# Substitutions in a minibinder against a sugar N-acetyltransferase

The chemical problem at this site was a mixed surface, with nonpolar side chains lying among charged ones, mostly lysines, across helices and loops. Burying nonpolar groups can drive association, but stripping water from a charge is costly unless it gains a partner. The target was UDP-4-amino-4,6-dideoxy-N-acetyl-beta-L-altrosamine N-acetyltransferase from Lachnospiraceae, possibly a single domain of it, and the binder was a helical protein of 71 residues.

Target sequence: MEFTVRNVVESDLEKIMNWRMSPEVTTYMNTNPKLTMEKQRKWFESLNNQDIAKYFWIIEVGGKPAGVLFLENIDFKKKNTSWAYYIGEKSLRSMELAISLELSIYEYVFERMEFEEIHSEVFSVNAGVVKLHQLCGCRIEKIVKEKVHKEGKKYDVTYLTLTKKEWEEKKGKYKYQKIDFG

Starting binder: LSEDVEFLIEMIEELIGEAEDQGADPEDIARARKRLEEIRRKAESGDLDEEETMDKLMRLLFKVFELLNNQ

Here is the predicted structure of the unmutated complex.
Amino acid sequence: MEFTVRNVVESDLEKIMNWRMSPEVTTYMNTNPKLTMEKQRKWFESLNNQDIAKYFWIIEVGGKPAGVLFLENIDFKKKNTSWAYYIGEKSLRSMELAISLELSIYEYVFERMEFEEIHSEVFSVNAGVVKLHQLCGCRIEKIVKEKVHKEGKKYDVTYLTLTKKEWEEKKGKYKYQKIDFG
Amino acid sequence: LSEDVEFLIEMIEELIGEAEDQGADPEDIARARKRLEEIRRKAESGDLDEEETMDKLMRLLFKVFELLNNQ
């Protein structure tokens, strides 16, 4: 099964909108937005105006669009960034995909962009994903209690970090399908 | 056992528990637990070296994750 990515284009916006509002995605995200195509177009225009659209990708599994991976909070002076992804097509989720995406985005950020740190955040109750980030080399940086409040619930958030030095020491530990982010 | 092996065993145990809590088939849960104990025992006895142990644990991890994804 082939894992690939391609940059987001305008024709993807409706699919991204539908994924981002679906319960399969929103359960683990900070917000449950009410989106429209007008909002999607404005969002995409803002990415182009900031020259960061190239850090948003469609994830494909066997050539089928499955989800979105992106960098956010990009600091080109400090050379730090955060990243996140979601798989809107539940049937295309797998541990192999998750590991391949994570290790490949680390290669991209540390070797192609020559950045120094990458960060992620996860609802602390999602212990499997926290452990997955640790398996891929991350350290827990902090846990912030009740950071996210939505739909009458409060969520603790675990923040994870990986430095270029730590990644260099740990890369090559696992076999995975490398994904070319460009 | 090495730290990497112990970390992976703990991760698998937690994910099996999550799958059980989410209503995965009890026979699949029992099979996953039995497989994990078999791998641990063989690693402790020296029947598996570290590379073989890690490979088998990673395969089990993928299978357990499939149980979670199918709920």

All structures and binding changes were computed from predicted interfaces, and none was measured. Each variant was built on, and compared with, the working design, meaning the best so far. Every substitution was in the binder.

## Variant 1: Met11Val

Valine replaced Met11 in helix 1. The starting binder could not be placed reliably on the target, so its residues had no assignable partners. Versus the working design, the variant was predicted to bind about equally well. Its placement was also uncertain, and the substitution was set aside.

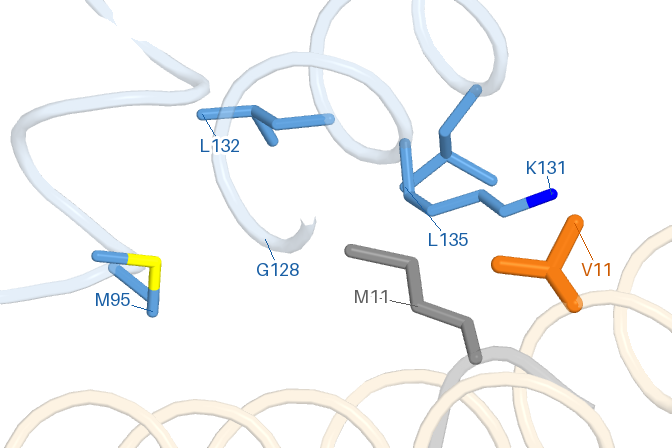
Met11Val beside target Met95, Gly128, Lys131, Leu132 and Leu135, with the old side chain gray, the new one orange and target residues blue. In every panel, a dashed line is a polar contact in that particular model; only those that persist from model to model count as bonds in the text.

## Variant 2: Glu14Lys, Met54Lys, Phe65Asn

This variant reversed a charge in helix 1 and made two nonpolar helix 3 positions polar, all at sites without known contacts. Predicted affinity was compromised. No dependable pose emerged, though added positive charge may have suited a lysine-rich surface poorly.

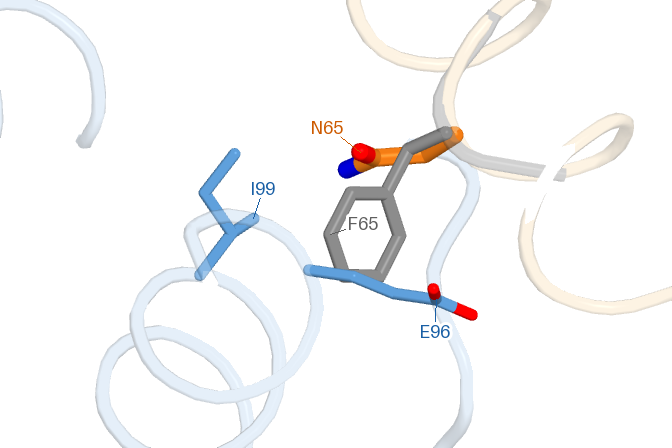
Phe65Asn near target Glu96 and Ile99, with the old binder laid onto the new pose.

## Variant 3: Glu14Ala

Alanine removed the carboxylate of Glu14, whose partners were unknown. The computed consequence was preserved binding. With neither design securely docked, this said little about the value of the charge, and the starting binder stayed in place.

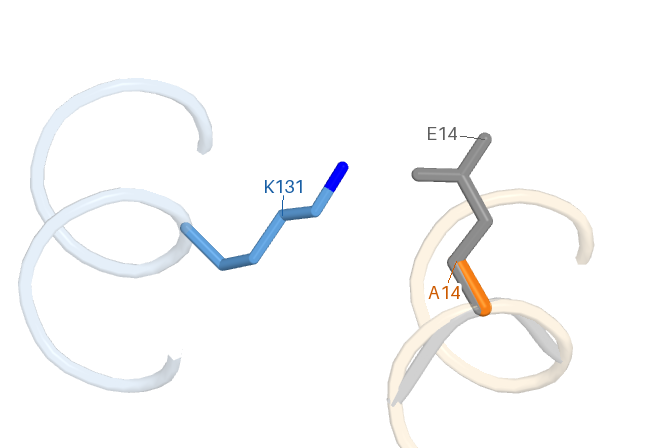
Glu14Ala near target Lys131, with the old binder laid onto the new pose.

## Variant 4: Phe7Leu, Glu10Val, Glu14Arg

Helix 1 gave up an aromatic ring and two acids, none with established contacts. The calculation suggested that this left affinity lower. There was no trustworthy interface to explain why, although, as in variant 2, position 14 had turned positive.

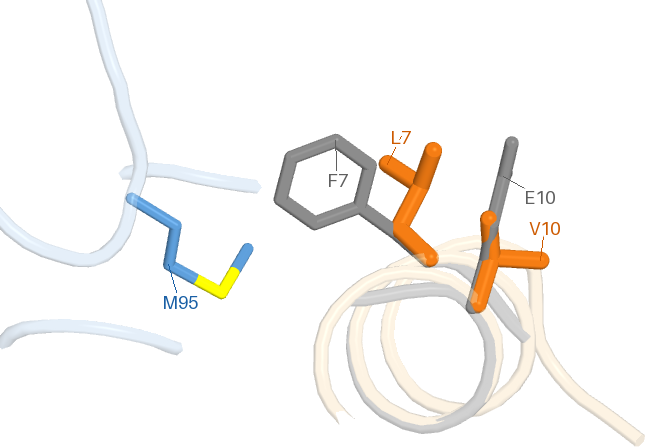
Phe7Leu and Glu10Val with target Met95, the old binder laid onto the new pose.

## Variant 5: Met11Val, Glu18Met, Phe62Tyr

Two helix 1 substitutions accompanied a ring hydroxyl added in helix 3, again at residues with no defined partners. The model returned essentially unaltered binding, and the variant was not kept. It did adopt a credible pose: Val11 lay against target Lys131, Met18 against Ala127, and Tyr62 against Met95, Glu96 and Ile99. A clearer placement alone therefore did not imply stronger predicted binding.

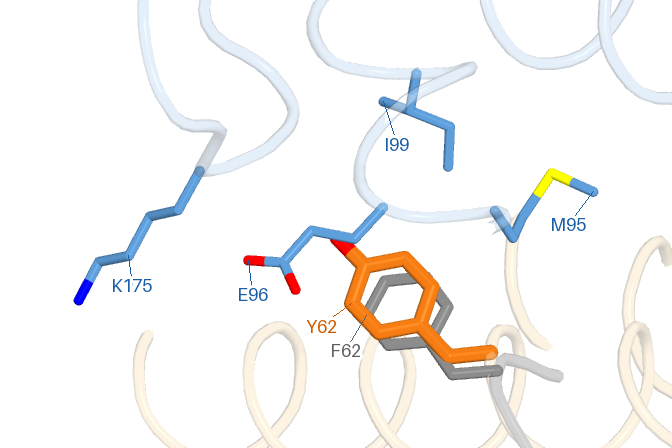
Phe62Tyr with target Met95, Glu96, Ile99 and Lys175.

## Variant 6: Glu14Gln, Glu18Ser, Phe62Ile

Two helix 1 acids became neutral, and a branched aliphatic group replaced the ring at position 62. Their original contacts were unknown. The computed verdict was destabilizing for binding. The pose remained unresolved, and no single substitution could be blamed.

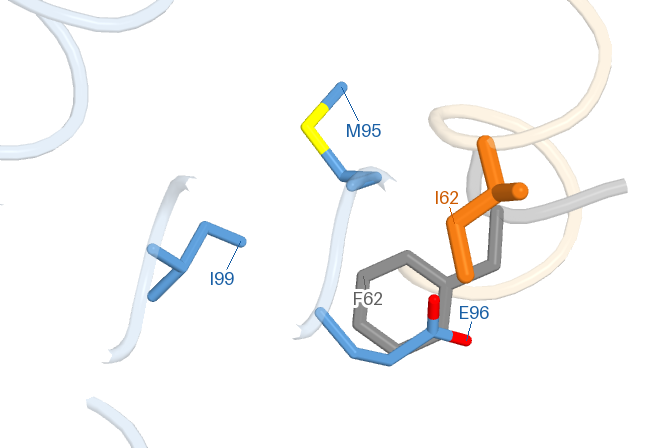
Phe62Ile with target Met95, Glu96 and Ile99.

## Variant 7: Glu18Gln

Glu18, still without an assigned partner, became an amide of similar size. The variant was predicted to be about as good a binder as the working design. It had no settled pose either, and the starting sequence was retained.

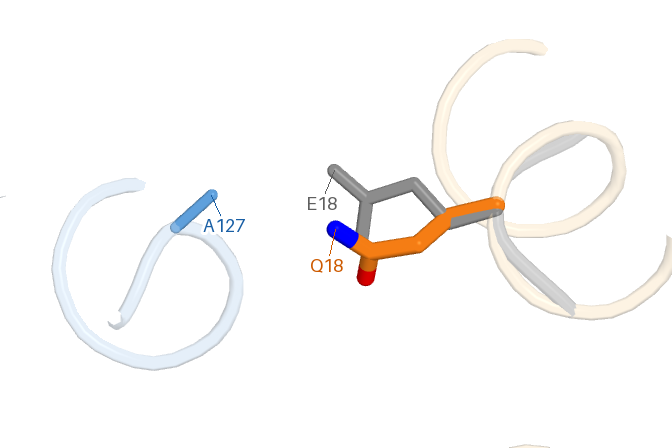
Glu18Gln near target Ala127, with the old binder laid onto the new pose.

## Variant 8: Met58Leu, Phe65Tyr

Both substitutions fell in helix 3, at residues with no established contacts. Predicted affinity improved, and this became the working design. In a now well-defined pose, Leu58 rested on target Tyr174, and Tyr65 on Ser94 and Met95. Leucine's less flexible side chain may have suited the aromatic ring, while tyrosine could offer both nonpolar surface and a polar tip. Their contributions were not separated.

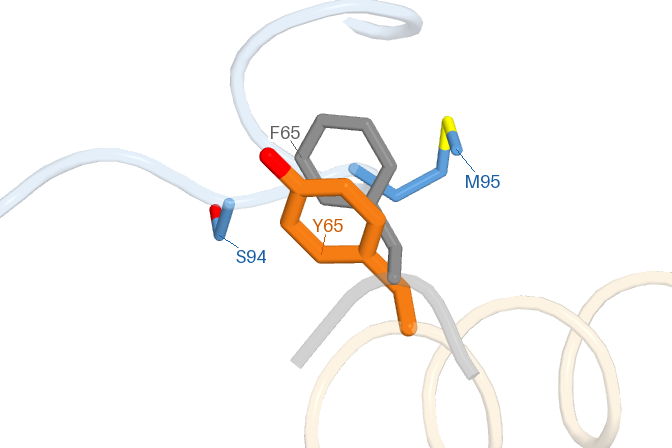
Phe65Tyr with target Ser94 and Met95.

## Variant 9: Phe7Met, Phe62Pro

Phe7 in helix 1 had lain across target Lys131, Gln134 and Leu135, and Phe62 in helix 3 across Met95, Glu96 and Ile99. The modelled consequence of replacing both was greatly weakened binding. The defined pose was lost. Proline lacks the backbone NH needed for helical hydrogen bonding and probably distorted helix 3, but losing either ring could also have mattered.

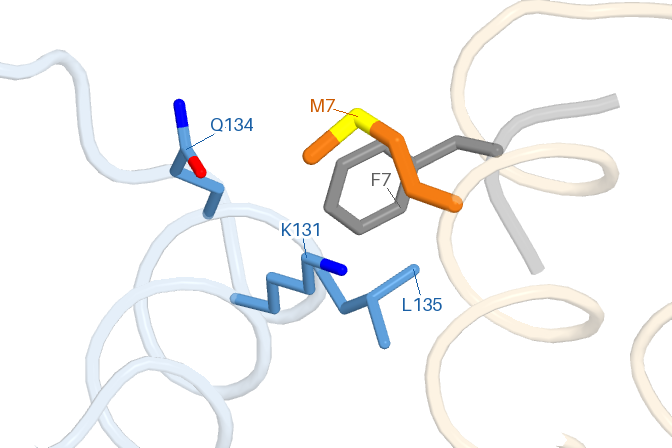
Phe7Met with target Lys131, Gln134 and Leu135.

## Variant 10: Phe62Tyr

A hydroxyl was added to Phe62, which touched target Met95, Glu96 and Ile99. By the model's account, this left affinity higher, and the substitution was carried forward. Tyr62 kept Met95 and Glu96 but no longer packed against Ile99, so the contacts did not explain the gain. A polar tip may have been more comfortable beside Glu96, although no hydrogen bond was assigned. The same substitution had brought no net gain in variant 5, in a different sequence context.

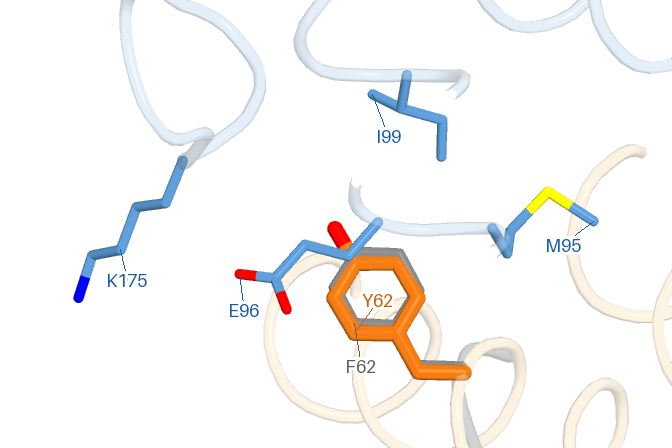
Phe62Tyr with target Met95, Glu96, Ile99 and Lys175.

## Variant 11: Asp4Ala, Leu58Ile

Asp4 in helix 1 had formed a salt bridge with target Lys173, and Leu58 had leaned on neighboring Tyr174. The model predicted severely impaired binding. The variant could no longer be placed reliably. Alanine could not pair with lysine, and isoleucine branches closer to the backbone than leucine, so either substitution might have loosened the hold on this loop.

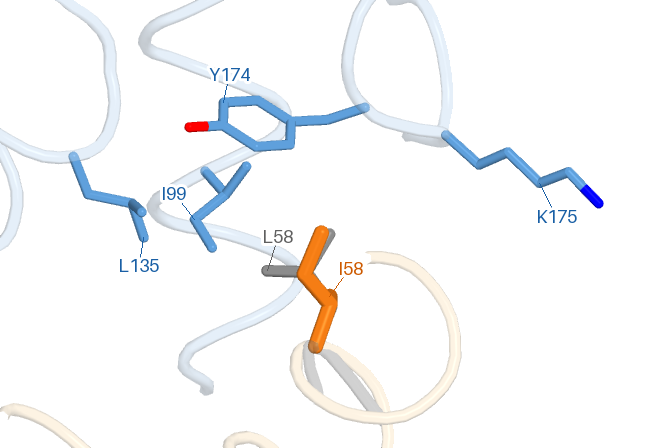
Leu58Ile with target Ile99, Leu135, Tyr174 and Lys175, the variant laid onto the earlier design's pose.

## Variant 12: Glu14Gln, Glu51Gln, Tyr62Phe

Glu14 had packed and salt-bridged with target Lys131, Glu51 in helix 3 had grazed Lys175, and Tyr62 had contacted Met95 and Glu96. The computed verdict was strongly destabilizing for binding, with no convincing pose. Reversing variant 10 probably contributed, and neutralizing acids near lysines may have added to the loss. Unlike in variant 3, Glu14 here had a defined salt bridge to lose.

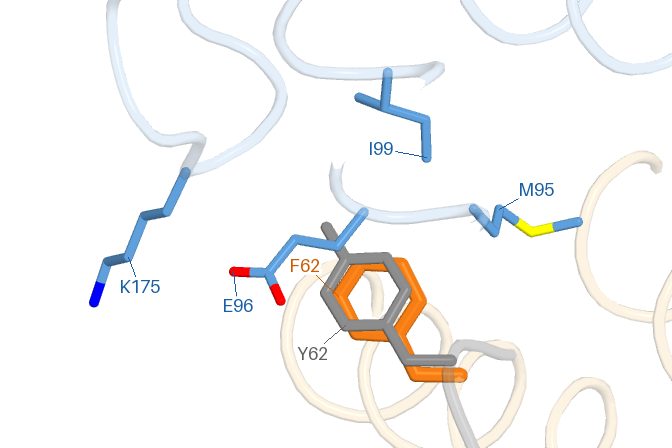
Tyr62Phe with target Met95, Glu96, Ile99 and Lys175.

## Variant 13: Leu8Ala, Glu14Asp, Leu15Tyr

In helix 1, Leu8 had packed against target Leu135, Glu14 had paired with Lys131, and Leu15 had just reached Met95. Versus the working design, the variant was predicted to be the stronger binder, and it took over.

Ala8 only brushed Leu135, Asp14 kept the salt bridge, and Tyr15 made fuller contact with Met95. Elsewhere, binder Glu50 gained packing and a salt bridge with Lys173, and Asp55 met Lys175, while Met54 and Leu58 drew away from Tyr174. The larger ring plausibly helped, but the shifted interface prevented crediting one substitution.

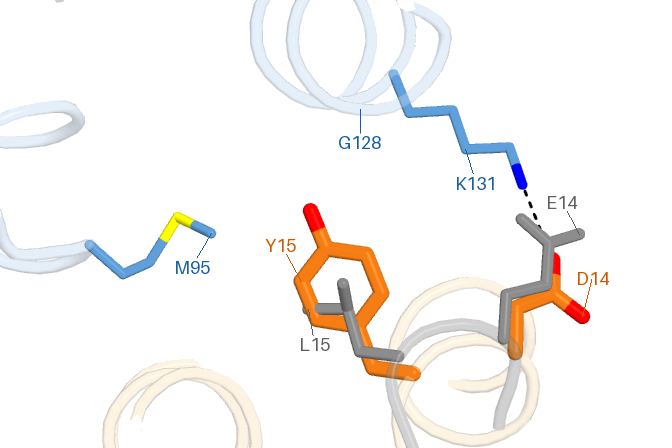
Glu14Asp and Leu15Tyr with target Met95, Gly128 and Lys131.

## Variant 14: Met11Val, Glu20Arg, Met54Leu

Met11 had contacted target Lys131, Leu132 and Leu135. Glu20 in helix 1 had no consistent partner, and Met54 only skimmed Leu135, Lys173 and Tyr174. Predicted affinity improved, and all three substitutions were kept.

Val11 retained only Lys131, Arg20 remained unpartnered, and Leu54 settled against Lys173 and Tyr174. Binder Asp4 now packed on Lys173, Glu10 formed a salt bridge with Lys131, and Tyr15 hydrogen-bonded to the backbone of Gly128. The contacts gained by Glu50 and Asp55 disappeared. Valine may have let helix 1 reseat, but it had shown no benefit in variant 1, and better packing by Leu54 was also a plausible cause.

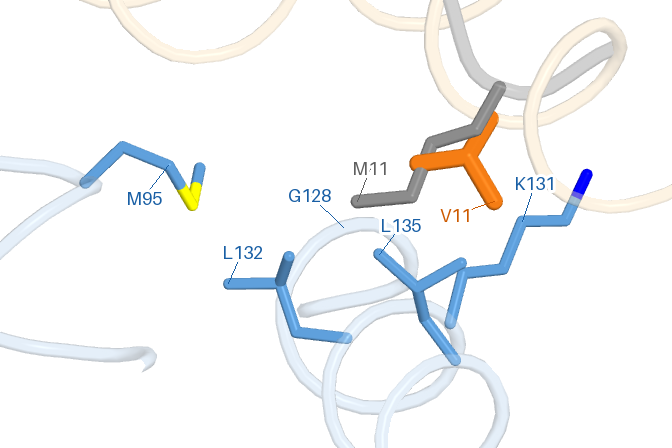
Met11Val with target Met95, Gly128, Lys131, Leu132 and Leu135.

## Variant 15: Glu18Met, Gln22Ala

Neither Glu18 nor Gln22, both late in helix 1, had a persistent target contact. The computed consequence was strengthened binding, and the pair was adopted. Met18 only grazed target Gly128 and Ala22 made no lasting contact, which hardly explained the gain. Both new residues favor helices and may have steadied this one.

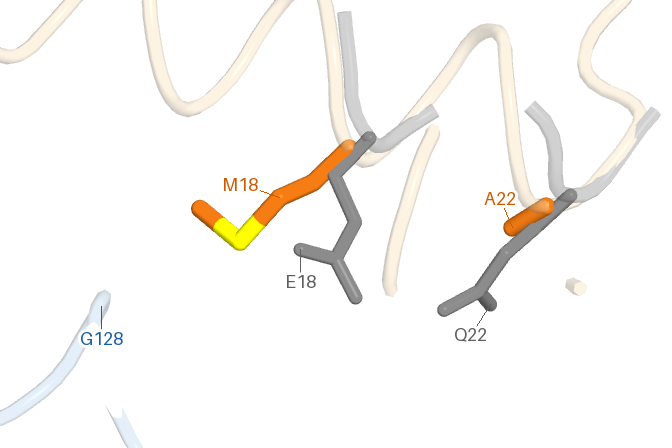
Glu18Met and Gln22Ala with target Gly128.

## The final design

Variant 15 was the best overall, combining the substitutions of variants 8, 10, 13, 14 and 15. It had a confidently modelled interface and was predicted to bind far better than the start.

Final binder: LSEDVEFAIEVIEDYIGMARDAGADPEDIARARKRLEEIRRKAESGDLDEEETLDKLLRLLYKVYELLNNQ

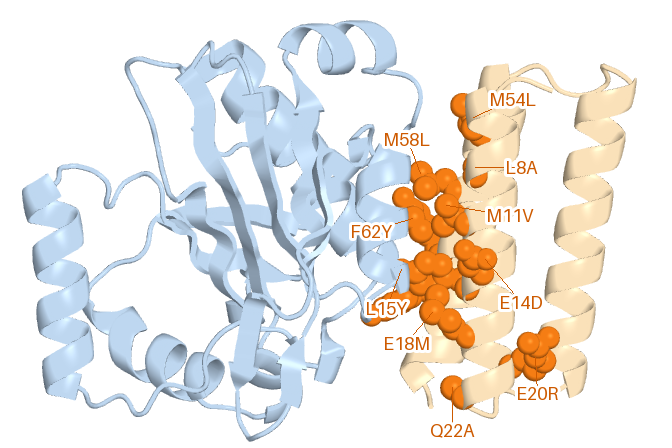
The whole final complex, with the target pale blue, the binder pale orange and side chains that differ from the start as orange spheres.

## What the target wants from a binder

The predictions favored acids and nonpolar groups together on helix 1. Binder Asp4 paired with target Lys173, while Glu10 and Asp14 both paired with Lys131. Phe7 covered Lys131, Gln134 and Leu135, and the smaller Val11 touched Lys131 and Leu135. Tyr15 both packed on Met95 and hydrogen-bonded to the Gly128 backbone.

On helix 3, they favored leucines followed by tyrosines. Binder Leu54 met target Lys173 and Tyr174, Leu58 met Ile99 and Tyr174, and Leu61 met Met95. Tyr62 and Tyr65 also lay on Met95, reaching Glu96 and Ser94 respectively. Only the benefit of tyrosine over phenylalanine at position 62 was shown by a single substitution.

The predictions argued against positive charge at position 14, neutralizing the acids that paired with lysines, isoleucine at 58, proline in helix 3, and removing the rings at 7, 62 or 65. Each warning came from combined substitutions, so none was individually established.